# Tuning a minibinder against an Arm DNA-binding domain

The surface this binder covers runs from the target's N-terminal loop across neighboring β-strands, where aromatic and aliphatic side chains lie among lysines and arginines. The target is an Arm DNA-binding domain-containing protein from Campylobacterales, and the binder is a 79-residue miniprotein. All structures and binding outcomes here come from computation, with nothing measured.

Target sequence: MARTIAPLTNIEIKSAKSKEKDYKLFDGGGLFILVVKSGGKRWRLKYRFNNKEKVLSIGTYPVLSLKDAREIRDNYKNLIAKGIDPIEQKK

Starting binder: GYDDEHDDIIGEKVAHKALDILLERGVVLAYSENYRIIVTPLGDYRYEIAVADKNGNIYYRMWLRYNPETEEIEEIAEQ

Predicted complex (target, then binder):
């Protein structure tokens, strides 16, 4: 197996600029940030539950820092390990 | 949306396929964290992959397409 993608840094996220198209940067462990062309930065988590791949919206940068997003990902992964789908908890 | 969720899932798969190719070609080194993979959806299951150094300079590009029928990811010509 190839190595995991290099984790993000605070400087990279802060300095990431909007482009003509939305783009994605990856922290690993399913966590990524979507840099929206309109100017936002949105945290997303890709995960697998019951053999299905799903994506959960966590929140926005900078309201949620990189540290905050990683903690939320880890909490959701704990729910997944217990058989709880994080999307269903948010409902 | 539905299209957004699929694009996020496919984009993550594309990022990992890109990493495998980049390692195989020696574009990035194993155990290095001095690169950034940037994934830009282009529509019609096509993605631009850009690789930046720690200063943000792009030094490699490639284009990948996800085939929704086979679920395979293949390199395509420069877009």
């Amino acid at each position: 197996m190839a190595r995991t993608i290099a984790p993000l840094t605070n400087i990279e996220i802060k300095s990431a600029k909007s482009k003509e198209k939305d783009y994605k940067l990856f922290d690993g462990g399913g966590l990524f940030i979507l840099v929206v062309k309109s100017g936002g930065k949105r945290w997303r988590l890709k995960y697998r539950f019951n053999n299905k791949e799903k994506v959960l919206s966590i929140g926005t940068y900078p309201v949620l820092s990189l540290k905050d997003a990683r903690e939320i990902r880890d909490n959701y992964k704990n729910l997944i390990a217990k058989g709880i789908d994080p999307i269903e908890q948010k409902k | 949306g539905y299209d957004d969720e699929h694009d996020d899932i496919i984009g993550e798969k594309v990022a990992h396929k890109a990493l495998d190719i980049l390692l195989e070609r020696g574009v990035v080194l194993a155990y290095s964290e001095n690169y950034r993979i940037i994934v830009t959806p282009l529509g019609d299951y096509r993605y631009e992959i850009a690789v930046a150094d720690k200063n943000g300079n792009i030094y490699y590009r490639m284009w990948l397409r996800y085939n929704p029928e086979t679920e395979e990811i293949e390199e395509i010509a420069e877009q």

The binder meets the target with its first helix, its first strand and the loop between them. Each variant is made from the current lead, initially the starting binder, and compared with it.

## 1. Position 23

With isoleucine in place of Leu23, the modelled interface improves greatly. Leucine in this first-helix position only grazes the target's Arg3, whereas isoleucine rests against it. The binder's Tyr35 also gains a hydrogen bond to the backbone of target Ala6. The branched side chain may fit better against arginine's aliphatic stem, helping to seat the target's N-terminal loop. This variant becomes the current lead.

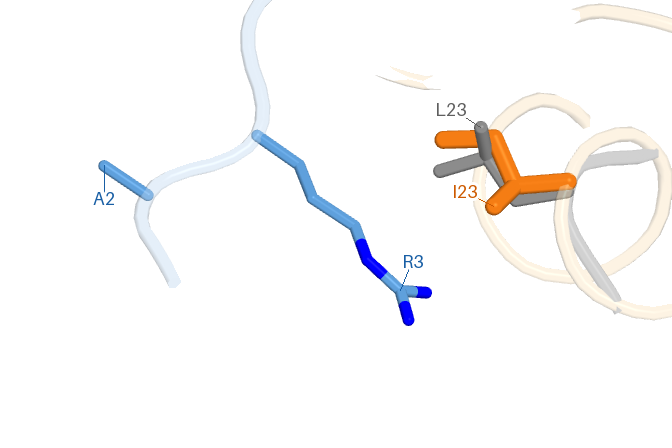
Isoleucine in place of Leu23 near target Ala2 and Arg3, with the old side chain gray, the new one orange and target residues blue. Dashes in these pictures mark polar contacts in a single prediction; the description keeps to bonds found in a majority of the models.

## 2. Position 37

Glutamine in place of Ile37 is disfavored by the calculation. Both side chains, on the first strand, only skim the target's Lys24 and Leu25. The binder's Arg36 gains a hydrogen bond to the backbone of target Phe26, but Tyr35 loses its bond to Ala6. Isoleucine may matter mainly for supporting the strand, and it stays.

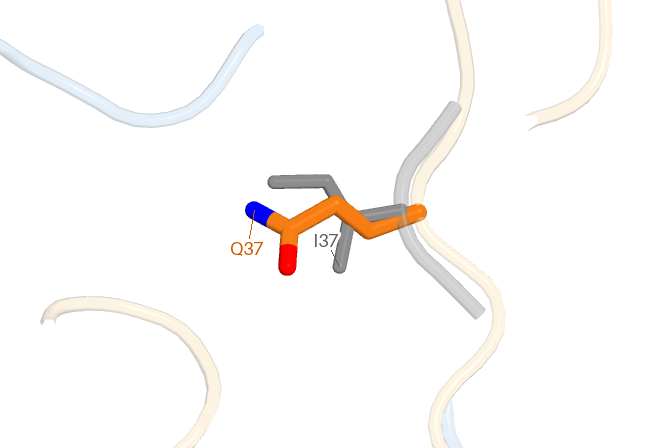
Glutamine in place of Ile37, with no target residue near enough to be drawn.

## 3. Positions 5 and 15

Combining tyrosine in place of Glu5 with proline in place of Ala15 sharply reduces predicted binding. In the lead's first helix, Glu5 lightly touches the target's Lys54 and Val55, and Ala15 lies against its Phe26. The variant cannot be placed reliably. Proline is the natural suspect because it interrupts helical hydrogen bonding, though the mutations are not separated. Neither is kept.

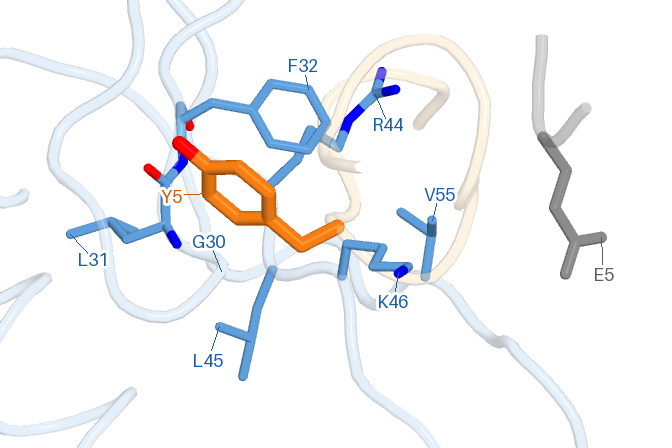
Tyrosine in place of Glu5, overlaid on the earlier design's pose, with target residues including Phe32, Arg44, Lys46 and Val55.

## 4. Position 23

Lysine in place of Ile23 is computed to be strongly unfavorable. Isoleucine's contact with the target's Arg3 gives way to a model with no dependable binding arrangement. A positive charge beside that arginine plausibly replaces nonpolar packing with repulsion. Ile23 remains.

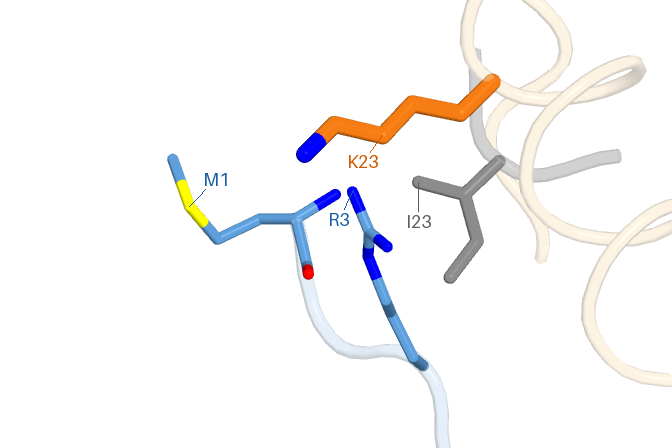
Lysine in place of Ile23, with target Met1 and Arg3.

## 5. Position 9

For phenylalanine in place of Ile9, the predicted effect is large and negative. Isoleucine reaches from the first helix to the target's Glu53 and Val55, while phenylalanine keeps only Glu53. The binder's Tyr35 loses its hydrogen bond, although its Lys13 moves clear of the like-charged target Lys46. The ring may be too bulky here, but the contacts hardly explain so large a drop. The lead stands.

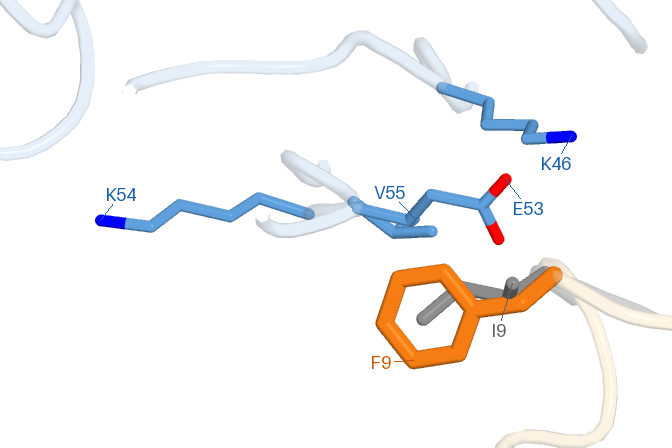
Phenylalanine in place of Ile9, with target Lys46, Glu53, Lys54 and Val55.

## 6. Positions 23 and 33

With arginine in place of Ile23 and lysine in place of Glu33, the modelled interface deteriorates severely. The binder shifts, and neither new residue holds a lasting contact. Helix position 23 leaves the target's Arg3, and loop position 33 leaves its Ala6 and Pro7.

The binder's Ile37 now meets target Ile5, but Asp7 loses its salt bridge to target Lys24 and Glu12 leaves target Phe26. Since lysine alone at 23 is also disfavored, positive charge there is a likely cause. Both mutations are dropped.

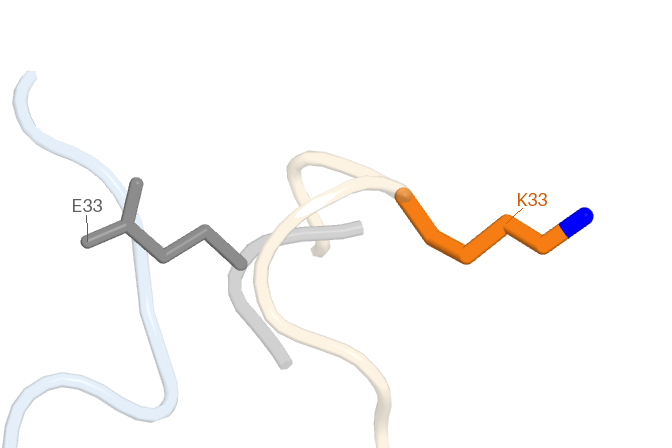
Lysine in place of Glu33, with the old binder overlaid on the new pose and no target residue near enough to be drawn.

## 7. Positions 16 and 30

Tyrosine in place of His16, together with glutamate in place of Ala30, improves predicted binding. Tyrosine preserves histidine's contact from the first helix to the target's Ile5. In the loop, where alanine has no persistent partner, glutamate forms a salt bridge with target Arg3.

The binder's Glu5 also gains packing and a hydrogen bond to the backbone at target Val55, while Leu19 leaves target Thr4. The new charge pair is an attractive explanation, but the larger ring could contribute too. Both mutations enter the current lead.

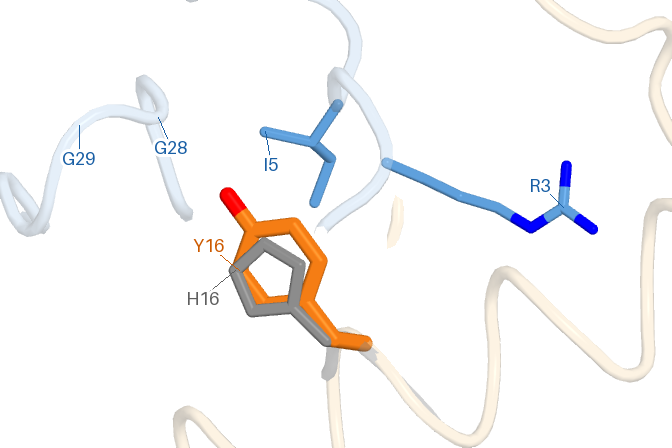
Tyrosine in place of His16, with target Arg3, Ile5, Gly28 and Gly29.

## 8. Positions 35 and 38

The pairing of phenylalanine in place of Tyr35 and valine in place of Ile38 is computed to be unfavorable. Without the hydroxyl, loop residue 35 loses both its hydrogen bond and its packing with the target's Ala6. Valine, on the strand, still touches target Tyr23 and Leu25.

The binder's Tyr16 gains target Thr4, but Leu19 leaves Ile5, Glu33 leaves Pro7, and Glu5 loses its hydrogen bond. The missing hydroxyl may loosen the hold on the target's loop, though the smaller valine could share the blame. Neither is retained.

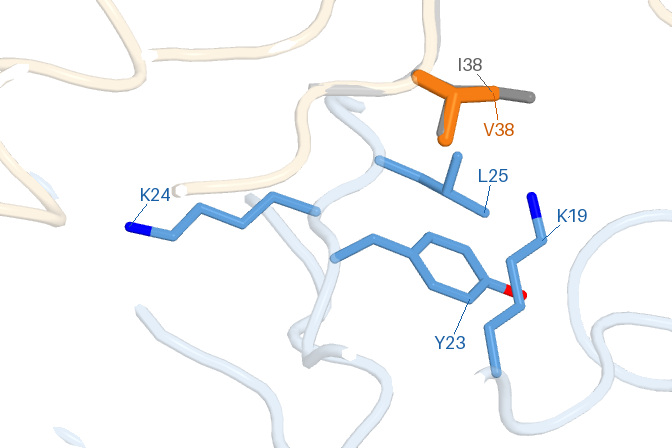
Valine in place of Ile38, with target Lys19, Tyr23, Lys24 and Leu25.

## 9. Positions 8 and 16

Threonine in place of Asp8 plus histidine in place of Tyr16 reduces predicted binding drastically. No trustworthy complex emerges. In the lead, helical Asp8 forms salt bridges with the target's Lys24 and Arg44 and lies against its Phe32 and Val55, while Tyr16 meets Ile5. Earlier designs dock with histidine at 16, so losing the aspartate's charge is the likelier problem. The lead is kept.

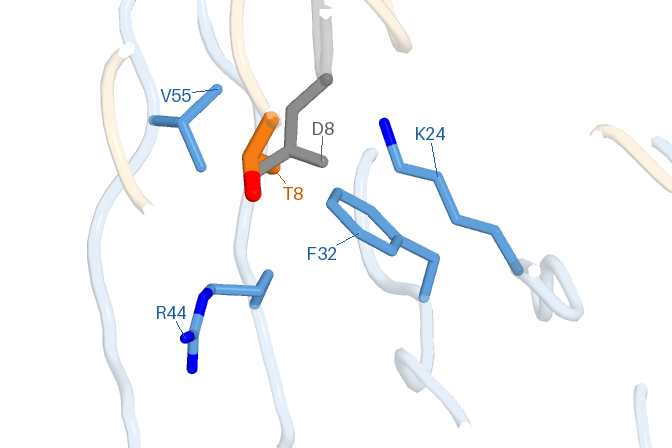
Threonine in place of Asp8, with target Lys24, Phe32, Arg44 and Val55.

## 10. Positions 38 and 39

A variant with tryptophan in place of Ile38 and isoleucine in place of Val39 is heavily disfavored by the calculation. Its position on the target is uncertain. In the lead's strand, Ile38 sits against the target's Tyr23 and Leu25, while Val39 touches Phe26 and pairs backbone to backbone with Lys24. Added bulk could obstruct that close approach, with tryptophan much the larger change. Both are discarded.

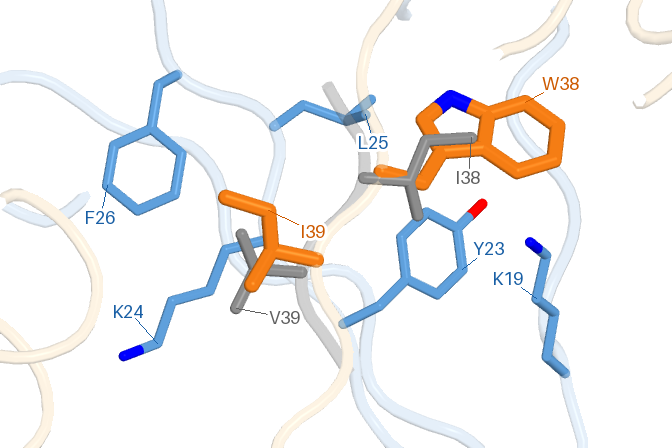
Tryptophan in place of Ile38 and isoleucine in place of Val39, with target Tyr23, Lys24, Leu25 and Phe26.

## 11. Positions 12 and 19

When the binder carries isoleucine in place of Glu12 and phenylalanine in place of Leu19, the modelled interface deteriorates greatly. Both helix positions gain nonpolar contact. Residue 12 adds the target's Phe32 to Phe26 and Lys46, and residue 19 adds Thr4 to Arg3 and Ile5.

However, the salt bridge to Lys46 disappears, the binder's Asp7 loses its backbone hydrogen bond with target Lys24, and Ile23 leaves Arg3. The extra packing apparently cannot compensate, and the lead stays.

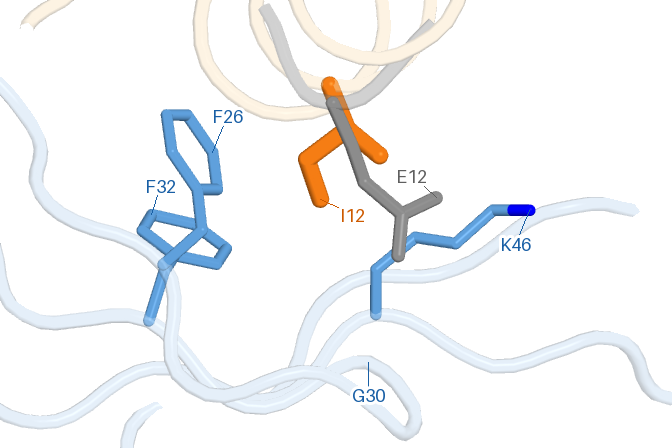
Isoleucine in place of the binder's Glu12, with target Phe26, Gly30, Phe32 and Lys46.

## 12. Position 15

Methionine in place of Ala15 leaves predicted binding essentially unchanged. The longer side chain keeps the target's Phe26 and reaches its Ile5. Meanwhile the binder's Tyr16 and Leu19 lose Ile5, and Glu5 loses its hydrogen bond. Methionine seems merely to take over a contact from its helical neighbors, so alanine is retained.

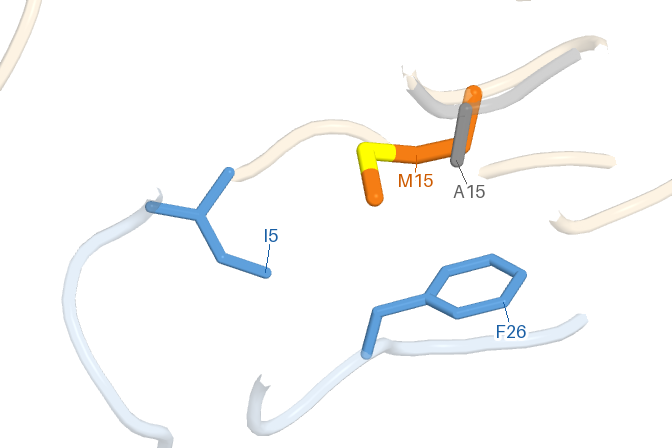
Methionine in place of Ala15, with target Ile5 and Phe26.

## 13. Positions 8 and 33

The predicted effect of leucine in place of Asp8 and threonine in place of Glu33 is strongly negative. Leucine touches the target's Lys24, Phe32 and Val55 but cannot form the salt bridges to Lys24 and Arg44. Threonine keeps target Ala6 and loses Pro7. The binder's Glu5 releases Val55, and Asp7 loses its backbone hydrogen bond.

Both variants lacking Asp8 fare poorly, suggesting that its charge matters, although each carries another mutation. This pair is not adopted.

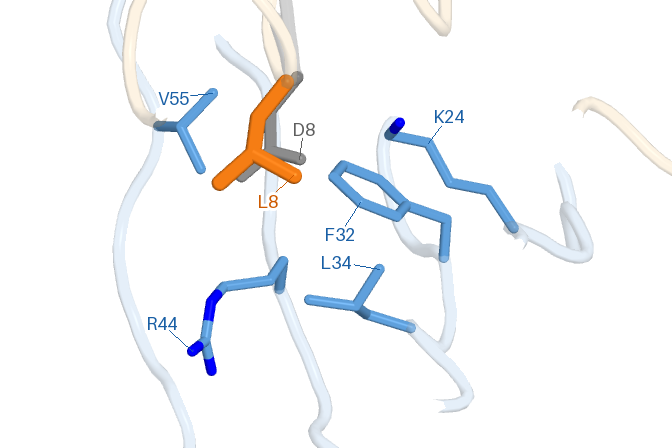
Leucine in place of Asp8, with target Lys24, Phe32, Arg44 and Val55.

## 14. Positions 30 and 38

With aspartate in place of Glu30 and leucine in place of Ile38, predicted binding is reduced. The shorter acid only brushes the target's Arg3, losing the salt bridge. Leucine maintains contact with target Tyr23 and Leu25, but the binder's Tyr35 detaches from Ala6 and Glu33 from Pro7. Insufficient reach at 30 or altered shape at 38 could each unsettle the binder's loop. Glu30 and Ile38 stay.

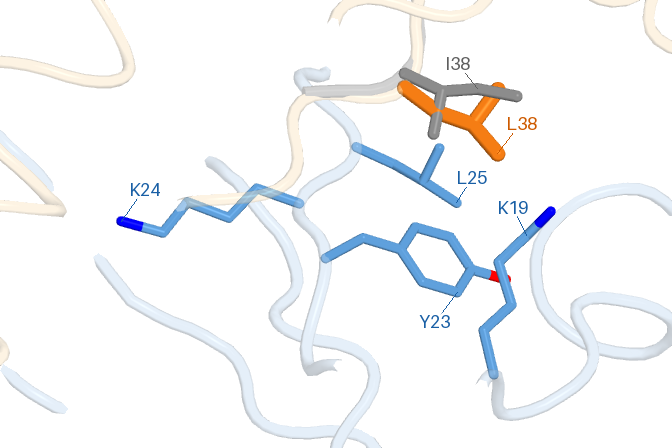
Leucine in place of Ile38, with target Lys19, Tyr23, Lys24 and Leu25.

## 15. Positions 11 and 33

Serine in place of Gly11, combined with lysine in place of Glu33, is favored by the calculation. Glycine in the first helix scarcely reaches the target's Phe26, whereas serine contacts and hydrogen-bonds to its Lys24. Replacing glycine may also steady the helix. Lysine in the loop keeps target Pro7 but loses Ala6.

Serine offers the clearer explanation, though it is not tested alone. The result also supports Arg23 as the main difficulty in variant 6. Both mutations join the current lead.

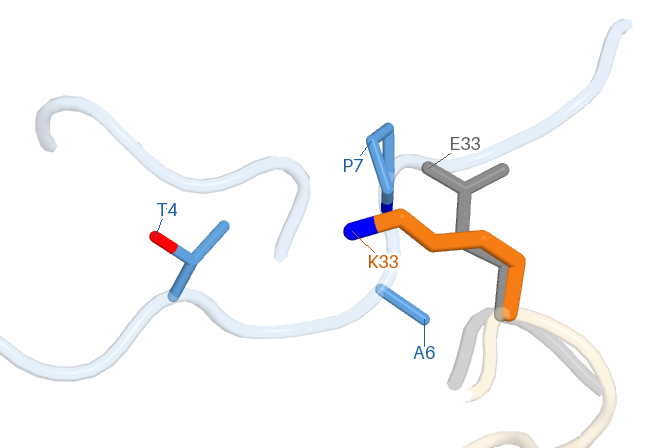
Lysine in place of Glu33, with target Thr4, Ala6 and Pro7.

## 16. Positions 3 and 41

Glutamine in place of Asp3 and alanine in place of Pro41 have a roughly neutral predicted effect. Neither residue at loop position 3 engages the target consistently. On the strand, proline skims target Lys21 through Lys24, and alanine only Lys21 and Asp22. The binder's Asp20 loses packing with target Arg3 at no evident cost. Both positions look peripheral, and the lead is unchanged.

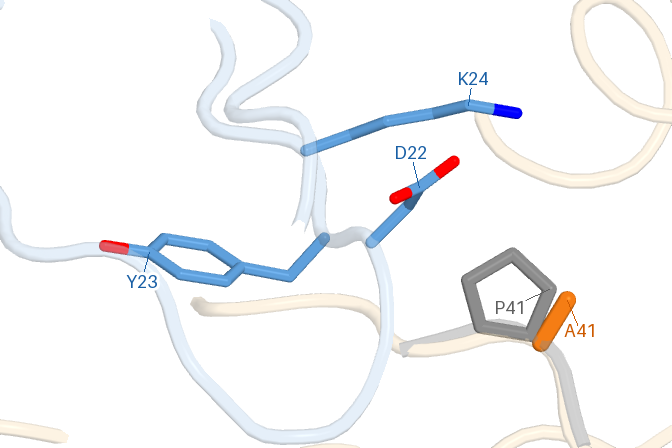
Alanine in place of Pro41, with target Asp22, Tyr23 and Lys24.

## 17. Positions 2 and 7

With threonine in place of Tyr2 and proline in place of Asp7, the modelled interface deteriorates. Loop position 2 has no regular target partner either way. Helical Asp7 holds the target's Lys24 through a salt bridge and a backbone hydrogen bond, and proline makes only a glancing contact.

The binder's Ile9 gains target Lys54, but Glu5 leaves Val55 and Asp20 loses packing with Arg3. The weakened hold on Lys24 probably accounts for the decline. Neither mutation is carried forward.

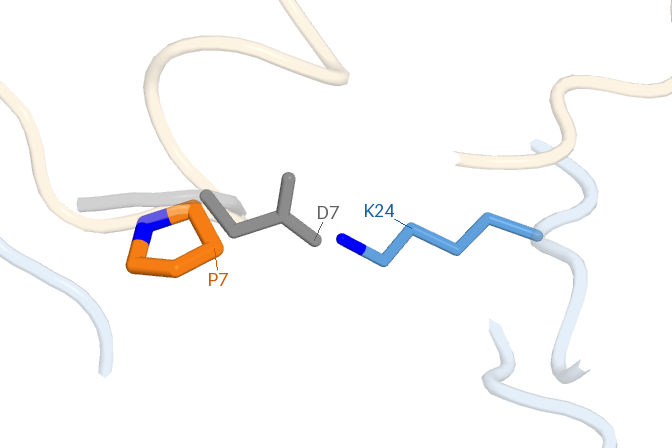
Proline in place of Asp7, with target Lys24.

## 18. Positions 7 and 39

Glutamate in place of Asp7 alongside lysine in place of Val39 is computed to be highly unfavorable. The binder has no reliable placement. In the lead, both positions engage the target's Lys24, and Val39 also meets its Phe26. Glutamate preserves the charge at 7, whereas lysine brings a positive charge to a nonpolar contact near another lysine. That makes Lys39 the stronger suspect, though it is not isolated. The lead holds.

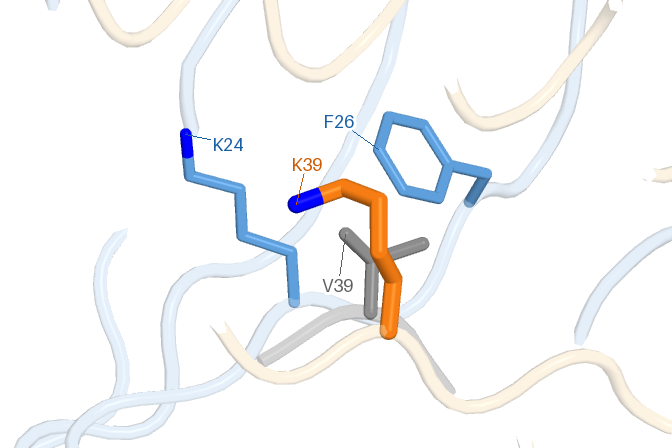
Lysine in place of Val39, with target Lys24 and Phe26.

## What this target favors

The best design is variant 15, which carries Ser11, Tyr16, Ile23, Glu30 and Lys33. Its interface is confidently modelled, and its predicted binding is greatly improved over the start.

Final binder: GYDDEHDDIISEKVAYKALDILIERGVVLEYSKNYRIIVTPLGDYRYEIAVADKNGNIYYRMWLRYNPETEEIEEIAEQ

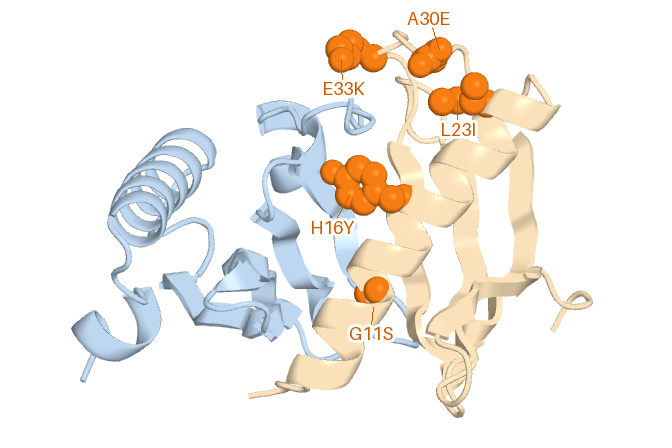
The whole final complex, with the target pale blue, the binder pale orange and side chains that differ from the start as orange spheres.

The predictions favor acids that reach the target's basic residues: binder Asp7 to Lys24, Asp8 to Lys24 and Arg44, Glu12 to Lys46, and Glu30 to Arg3. A small polar side chain, Ser11, adds a hydrogen bond to Lys24. Most of this evidence comes from paired mutations, so individual contributions remain inferences.

Along the target's N-terminal loop, the clearest preference is for binder Ile23 against Arg3. Tyr16 and Leu19 cover target Ile5, while Tyr35 and Arg36 hydrogen-bond to the loop's backbone. Over the target's strands, the models favor compact branched side chains: Ile9 beside Glu53, Ile38 against Tyr23 and Leu25, and Val39 against Phe26 with its backbone paired to Lys24.

The calculations argue against positive charge at binder position 23 and phenylalanine at 9. Less directly, they also disfavor lysine at 39, extra bulk at 38, proline at helix positions 7 and 15, and trading the acids at 8 and 12 for nonpolar contact.